The target is a DUF433 domain-containing protein from Cyanophyceae, with this sequence: MGVKFSKQAMQTITDIGTLIVSTPGTCGGRPRIAGHRITVHNIVIDFNTGMKPEEIVVQRPQLMLAQVYAALAYYYANKEVIDTEIAAEIEEYDRLEAEYTAKRQ

Our starting design is an 81-residue minibinder: MLSLEEKRKIARRFFERVKDFLRFAIMEGDEELTETYRPFSFRRLGKLMEEEGVTDEEIISLARTFLEEYHAKVVKEKFGR

Predicted structure:
């Protein structure tokens, strides 16, 4: 009973642990929403700019609300590491934008 | 008290400061990079408004709407979506 039903139940009933995956060579191996090239970091940046999960889904209609919440749960379980990585990504983005603006001079 | 027209002008000025690099990033990248950069562009837009003391929710919403519409336009232009 337990072995077969638990495996079948997790696959046919959405197991939130399967909503976030990491794949070598995809998005740099970073955690992402399964079936999409949208990372947990992307979702967190949207959320930190004030978007509610429902608003994120409106902006990205390919996503399910459960996937957004799974990304946020993953984030809070790994918050310190992910915050550090996001800060570095933001710094890089801002540097690239500044270089772009300077070249137009 | 600012009129809607005045609020739209302010919002457009902030949007204009962000849109060119967003377009450049989309045109230089693929779909994956485009999705990666989208939230950074919106974060940057919000940061610029915050740094200049903009707190009016209507102005902020308008600027985000302008950027969202522009992002969709450029993505459709490049990827046909």
């Amino acid at each position: 009973m337990g072995v077969k039903f638990s495996k079948q139940a997790m696959q046919t009933i959405t197991d939130i642990g399967t909503l976030i995956v990491s794949t070598p060579g995809t998005c740099g191996g970073r955690p992402r929403i399964a079936g999409h090239r949208i990372t947990v970091h992307n979702i967190v940046i949207d959320f930190n700019t004030g978007m509610k999960p429902e608003e994120i889904v409106v902006q990205r209609p390919q996503l399910m609300l459960a996937q957004v919440y799974a990304a946020l749960a993953y984030y809070y379980a790994n918050k310190e590491v992910i915050d550090t990585e996001i800060a570095a990504e933001i710094e890089e983005y801002d540097r690239l934008e500044a270089e772009y603006t300077a070249k137009r001079q | 008290m600012l009129s809607l027209e005045e609020k739209r002008k302010i919002a457009r000025r902030f949007f204009e400061r962000v849109k060119d690099f967003l377009r450049f990033a989309i045109m230089e990248g693929d779909e994956e990079l485009t999705e990666t950069y989208r939230p950074f562009s919106f974060r940057r837009l919000g940061k610029l408004m915050e740094e200049e003391g903009v707190t009016d929710e209507e102005i902020i919403s308008l600027a985000r709407t302008f950027l969202e519409e522009y992002h969709a336009k450029v993505v459709k232009e490049k990827f046909g979506r």

Let's walk around the site. The binder's first helix lies against a helical stretch of the target carrying Y93, L96, E97 and Y100. Its second helix runs across the target's I45 and I90, between polar neighbours such as N42, R60 and D94, and its third helix reaches the target's Q59. Every structure and binding effect I describe is computed, and none has been measured in a laboratory. I compare each mutant with the current lead, the best design so far.

We begin with D20→R in the binder's first helix, where the aspartate forms a salt bridge with the target's R104. Here's my read on the prediction: probably a loss in affinity. The arginine cannot be placed with confidence, but putting a positive charge near R104 plausibly turns attraction into repulsion. We keep D20.

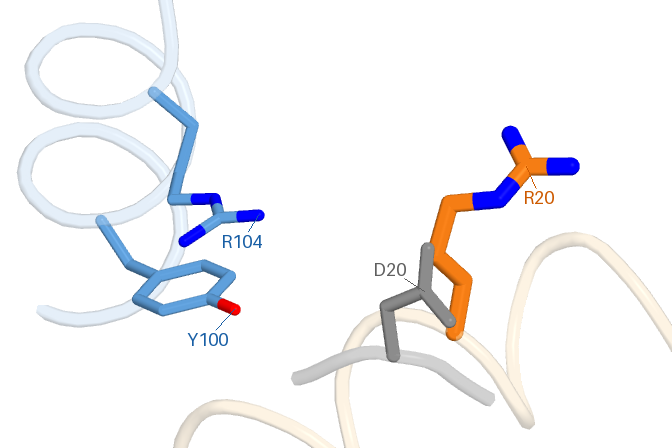
D20→R near the target's Y100 and R104, with the old side chain gray, the new one orange and target residues blue. The close-ups each come from a single predicted structure, whose polar contacts are dashed; some don't hold up in repeat predictions, and the text doesn't count them.

On the third helix, E68→S replaces a glutamate that rests against the target's Q59 and hydrogen bonds to it. This change is expected to raise affinity, and the mutant becomes the current lead. Serine keeps the hydrogen bond, while the binder's F24 and Y37 now reach target L96, and its F42 reaches target M51. Perhaps a shorter side chain lets the surfaces settle closer.

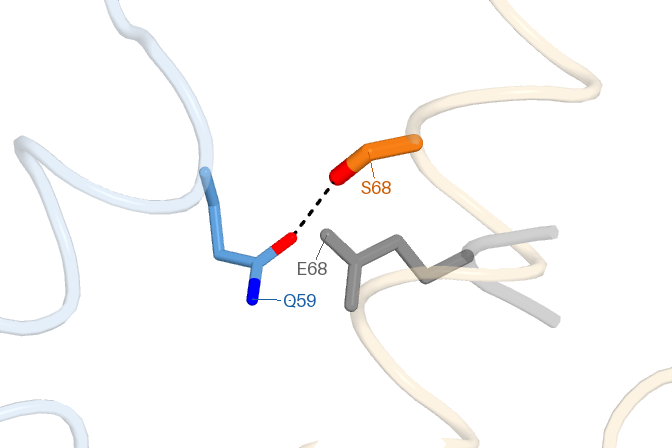
E68→S beside the target's Q59.

F40→W takes us to the second helix, where phenylalanine sits among the target's I45, E89, I90 and Y93. The substitution reduces predicted affinity, so we leave it behind. Tryptophan touches all the same residues and adds target I86. Extra contact need not mean a better fit, and I suspect the larger ring crowds this pocket.

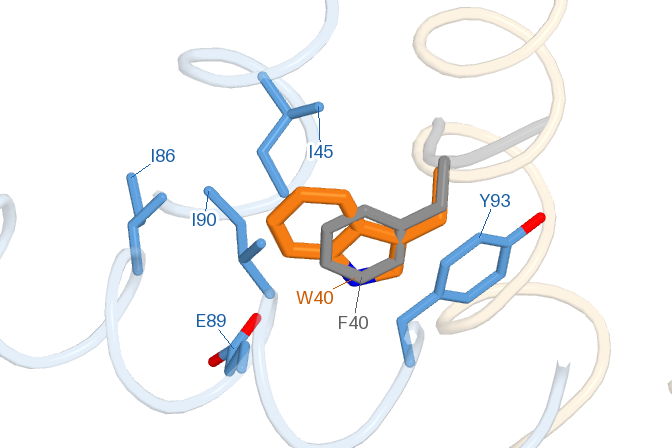
F40→W among the target's I45, I86, E89, I90 and Y93.

S68→Q exchanges the serine that hydrogen bonds to target Q59 for a longer amide. My read is a probable loss in computed affinity, and serine stays. Glutamine leans on Q59 without the hydrogen bond. The binder's F24 loses target L96, although its R38 gains a salt bridge to target D46. Since both glutamine and glutamate trail serine, length seems a likelier problem than charge.

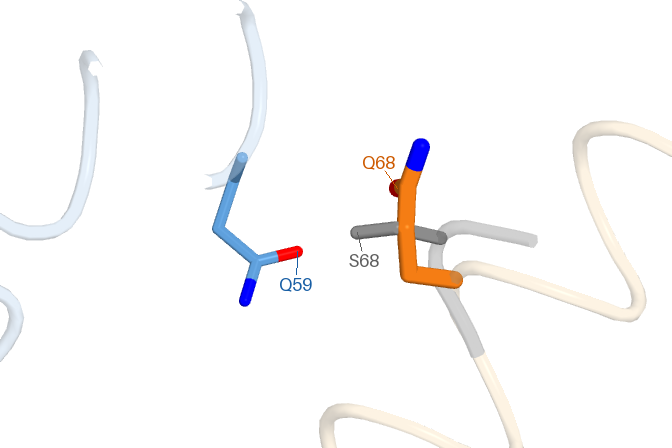
S68→Q beside the target's Q59.

With F40→L, we again replace the ring lying among target I45, E89, I90 and Y93. Leucine is expected to raise affinity, and it joins S68 in the current lead. It keeps the same neighbours, and the gain comes even though the binder's Y37 loses target L96, its R38 stops resting on target R60, and its S68 loses the hydrogen bond to target Q59. Leucine ahead of phenylalanine, and phenylalanine ahead of tryptophan, suggests a pocket suited to a modest aliphatic group.

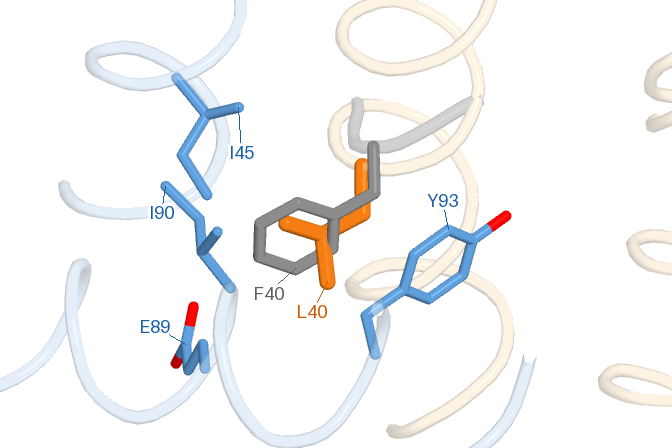
F40→L among the target's I45, E89, I90 and Y93.

R64→V changes a third-helix arginine that lies against the target's M51 and forms a salt bridge with its E55. The substitution reduces modelled affinity, so arginine stays. Valine makes no lasting contact with the target, probably because it is too short to span the gap.

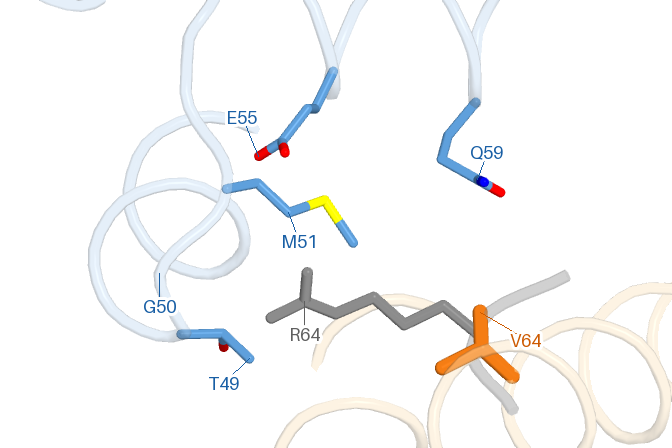
R64→V near the target's T49, G50, M51, E55 and Q59.

In the second helix, R44→K alters an arginine that touches target E97 and pairs with its charge. I read the prediction as no real difference, and we keep arginine. Lysine preserves both interactions, and the binder's S41 gains a hydrogen bond to target Y93. Either positive side chain seems to serve.

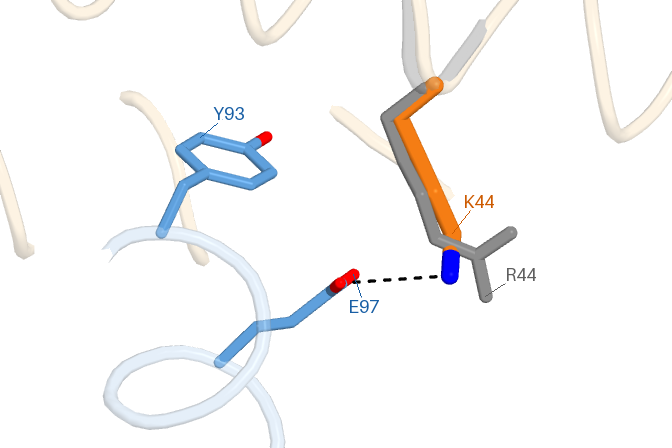
R44→K with the target's Y93 and E97.

T65→W puts a large ring on the third helix, where threonine hydrogen bonds to target Q59. This is expected to leave affinity intact, and the current lead stands. Tryptophan finds no steady partner on the target, which suggests that the threonine's hydrogen bond contributes little.

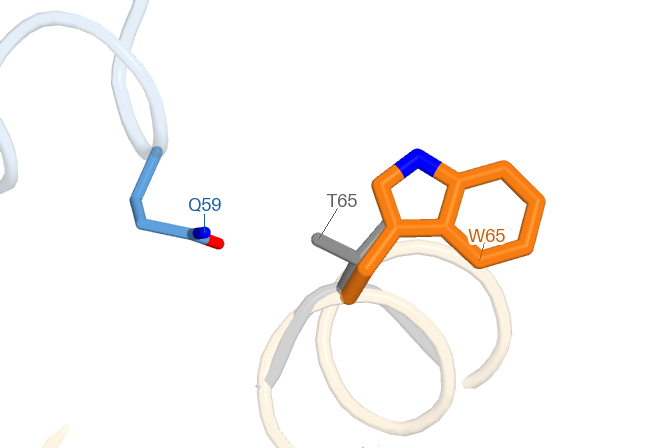
T65→W near the target's Q59.

P39→S replaces a second-helix proline that rests against the target's N42 and I45. The substitution greatly enhances predicted affinity, and we carry it forward with L40 and S68. Serine keeps both contacts and adds hydrogen bonds to the target's D46, R60 and the backbone of N42. Nearby, binder T36 gains a hydrogen bond to target N42, binder E35 meets target I38, and binder E32 shifts its packing from target C27 to T26. A small hydroxyl probably satisfies polar groups that proline cannot. Removing proline may also relax the helix, and this mutant cannot separate the two effects.

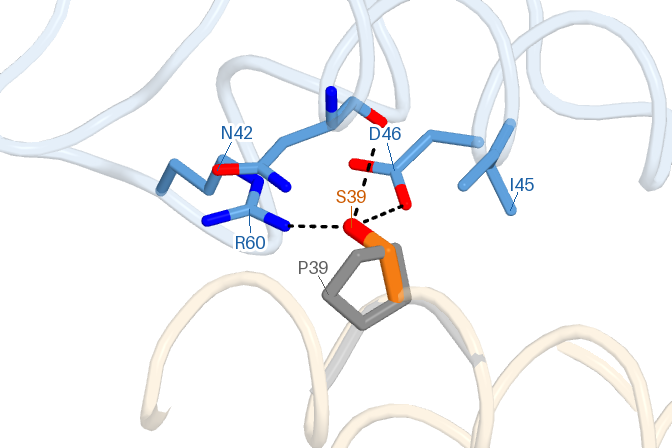
P39→S among the target's N42, I45, D46 and R60.

Back on the first helix, F24→K replaces a ring lying against target Y100. Here's my read: probably no real difference in predicted affinity, so F24 stays. Lysine also lies against Y100, presumably through its hydrocarbon stem, so an aromatic ring seems optional. The binder's D20 now touches Y100 too, and its R44 touches target Y93.

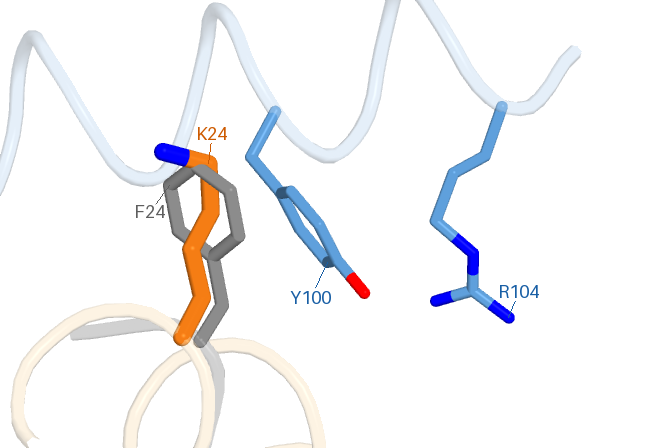
F24→K near the target's Y100 and R104.

A turn away, F21→M changes the residue nestled among target Y93, L96, E97 and Y100. Methionine is expected to leave affinity about the same, and we retain F21. It covers the same patch, as a flexible hydrophobic chain plausibly can. Elsewhere, binder F24 reaches target E99 and K103, binder E28 comes near the like charge of E99, and binder R43 loses its salt bridge to target D94.

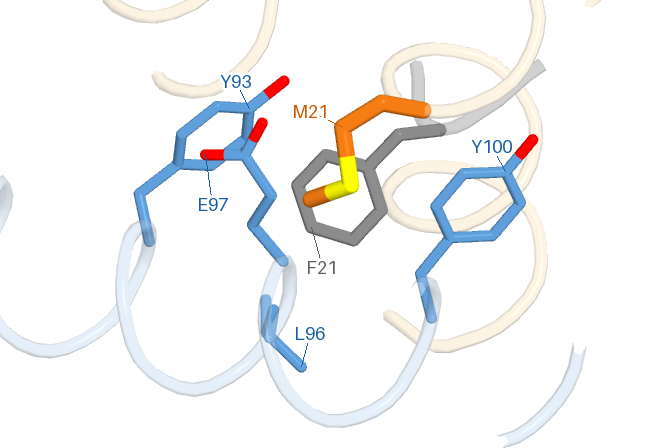
F21→M against the target's Y93, L96, E97 and Y100.

E32→D shortens a second-helix acid that touches target T26 and hydrogen bonds to the backbone of target C27. The substitution is neutral for computed affinity, so glutamate stays. Aspartate keeps the backbone bond, rests on C27 and forms a salt bridge with target R37. Among other shifts, binder F24 gains target L96, while binder Y37 loses target Y93 and binder R43 loses its bridge to target D94. The gains and losses may cancel.

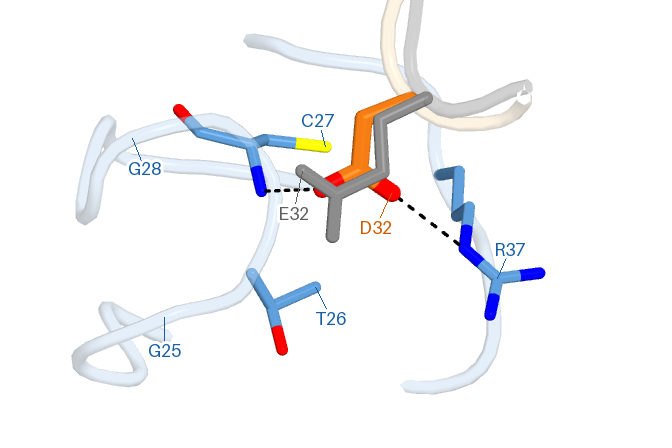
E32→D beside the target's G25, T26, C27, G28 and R37.

R64→H revisits an arginine that, in the current lead, simply lies against target M51. My read on this prediction is no real difference, and arginine remains. Histidine touches the target's M51 and Q59 and hydrogen bonds to its E55. Unlike valine, it apparently has enough reach.

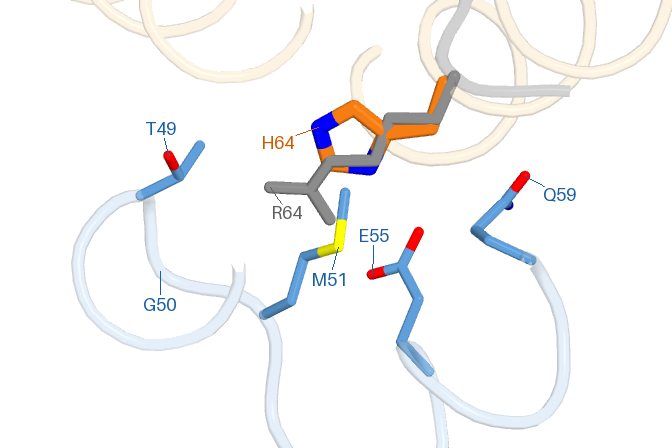
R64→H near the target's T49, G50, M51, E55 and Q59.

R64→F swaps that same arginine, on target M51, for a nonpolar ring. Affinity is expected to hold steady, and the current lead is unchanged. Phenylalanine contacts the target's T49, M51 and Q59, while, among other shifts, binder R43 gains target I45 and loses its bridge to target D94. Taken together, the mutants at position 64 suggest that reaching M51 matters more than carrying a charge.

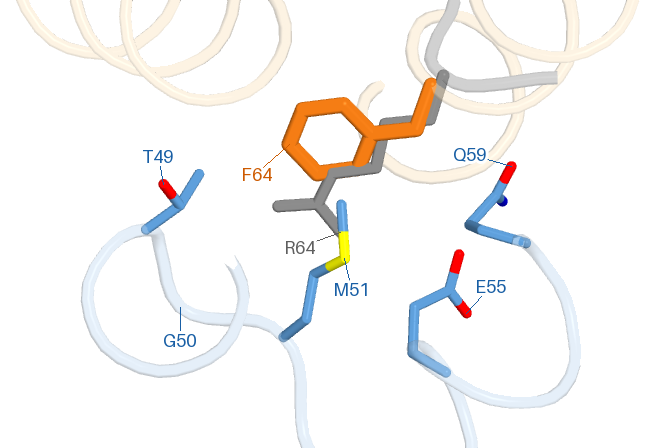
R64→F near the target's T49, G50, M51, E55 and Q59.

S68→T adds a methyl group to the serine, which in the current lead again hydrogen bonds to target Q59. The substitution is predicted to be neutral, so we keep serine. Threonine makes the same bond, consistent with a preference for short polar side chains here.

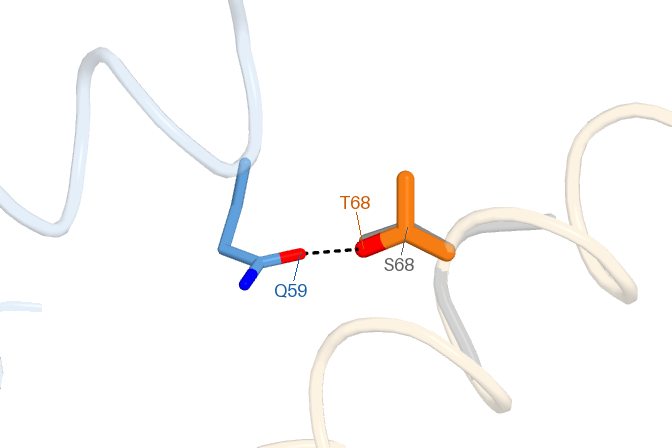
S68→T beside the target's Q59.

A25→Y enlarges a first-helix alanine that only grazes target Y93. I read the computed affinity as essentially unchanged, and alanine stays. Tyrosine lies against target Y93 and L96, and the binder's E32 and R44 gain contacts with target C27 and Y93, respectively. But binder Y37 loses Y93 and binder L40 loses target E89, so the ring may merely redistribute the packing.

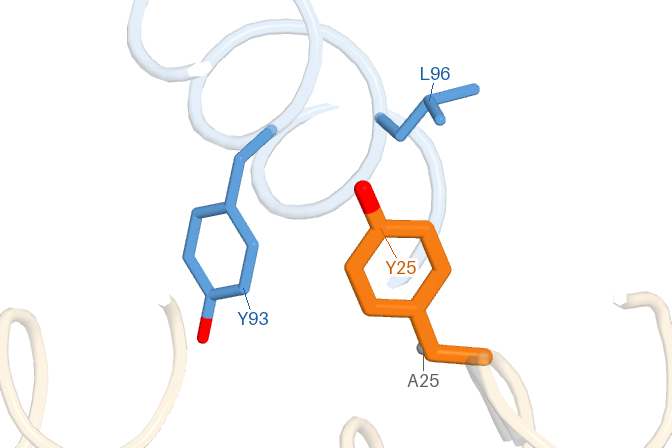
A25→Y against the target's Y93 and L96.

T65→S trims the third-helix threonine that hydrogen bonds to target Q59. This change is expected to leave affinity intact, and we keep threonine. Serine holds the same bond, so the methyl group appears dispensable.

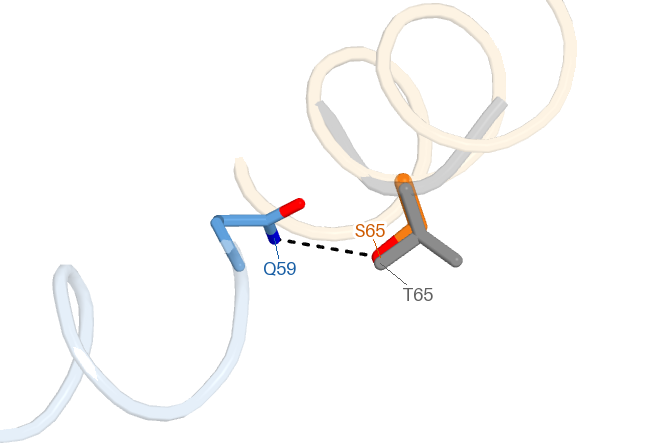
T65→S beside the target's Q59.

The best design overall is therefore P39→S + F40→L + E68→S. It is predicted to bind far better than the start, with a confidently modelled interface, and its sequence is: MLSLEEKRKIARRFFERVKDFLRFAIMEGDEELTETYRSLSFRRLGKLMEEEGVTDEEIISLARTFLSEYHAKVVKEKFGR

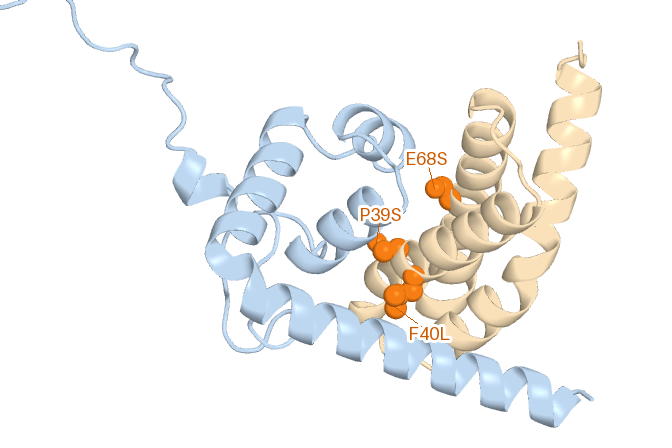
The whole final complex, with the target pale blue, the binder pale orange, and the side chains of P39→S + F40→L + E68→S as orange spheres.

So what does this target want? On the binder's second helix, the predictions favor serine over proline at 39, facing target N42, D46 and R60, and a moderately sized hydrophobic residue at 40, facing target I45, I90 and Y93. On the third helix, they favor a short hydroxyl side chain at 68, beside target Q59, and something at 64 that reaches target M51, whether arginine, histidine or phenylalanine.

Around that core, they accept phenylalanine or methionine at 21, either acid at 32, and arginine or lysine at 44, opposite target E97. Binder positions 24, 25 and 65 tolerate the changes tried. What the predictions tell us to avoid is arginine in place of the acid at 20, a bulky ring at 40, a residue too short to reach the target at 64, and a long side chain at 68.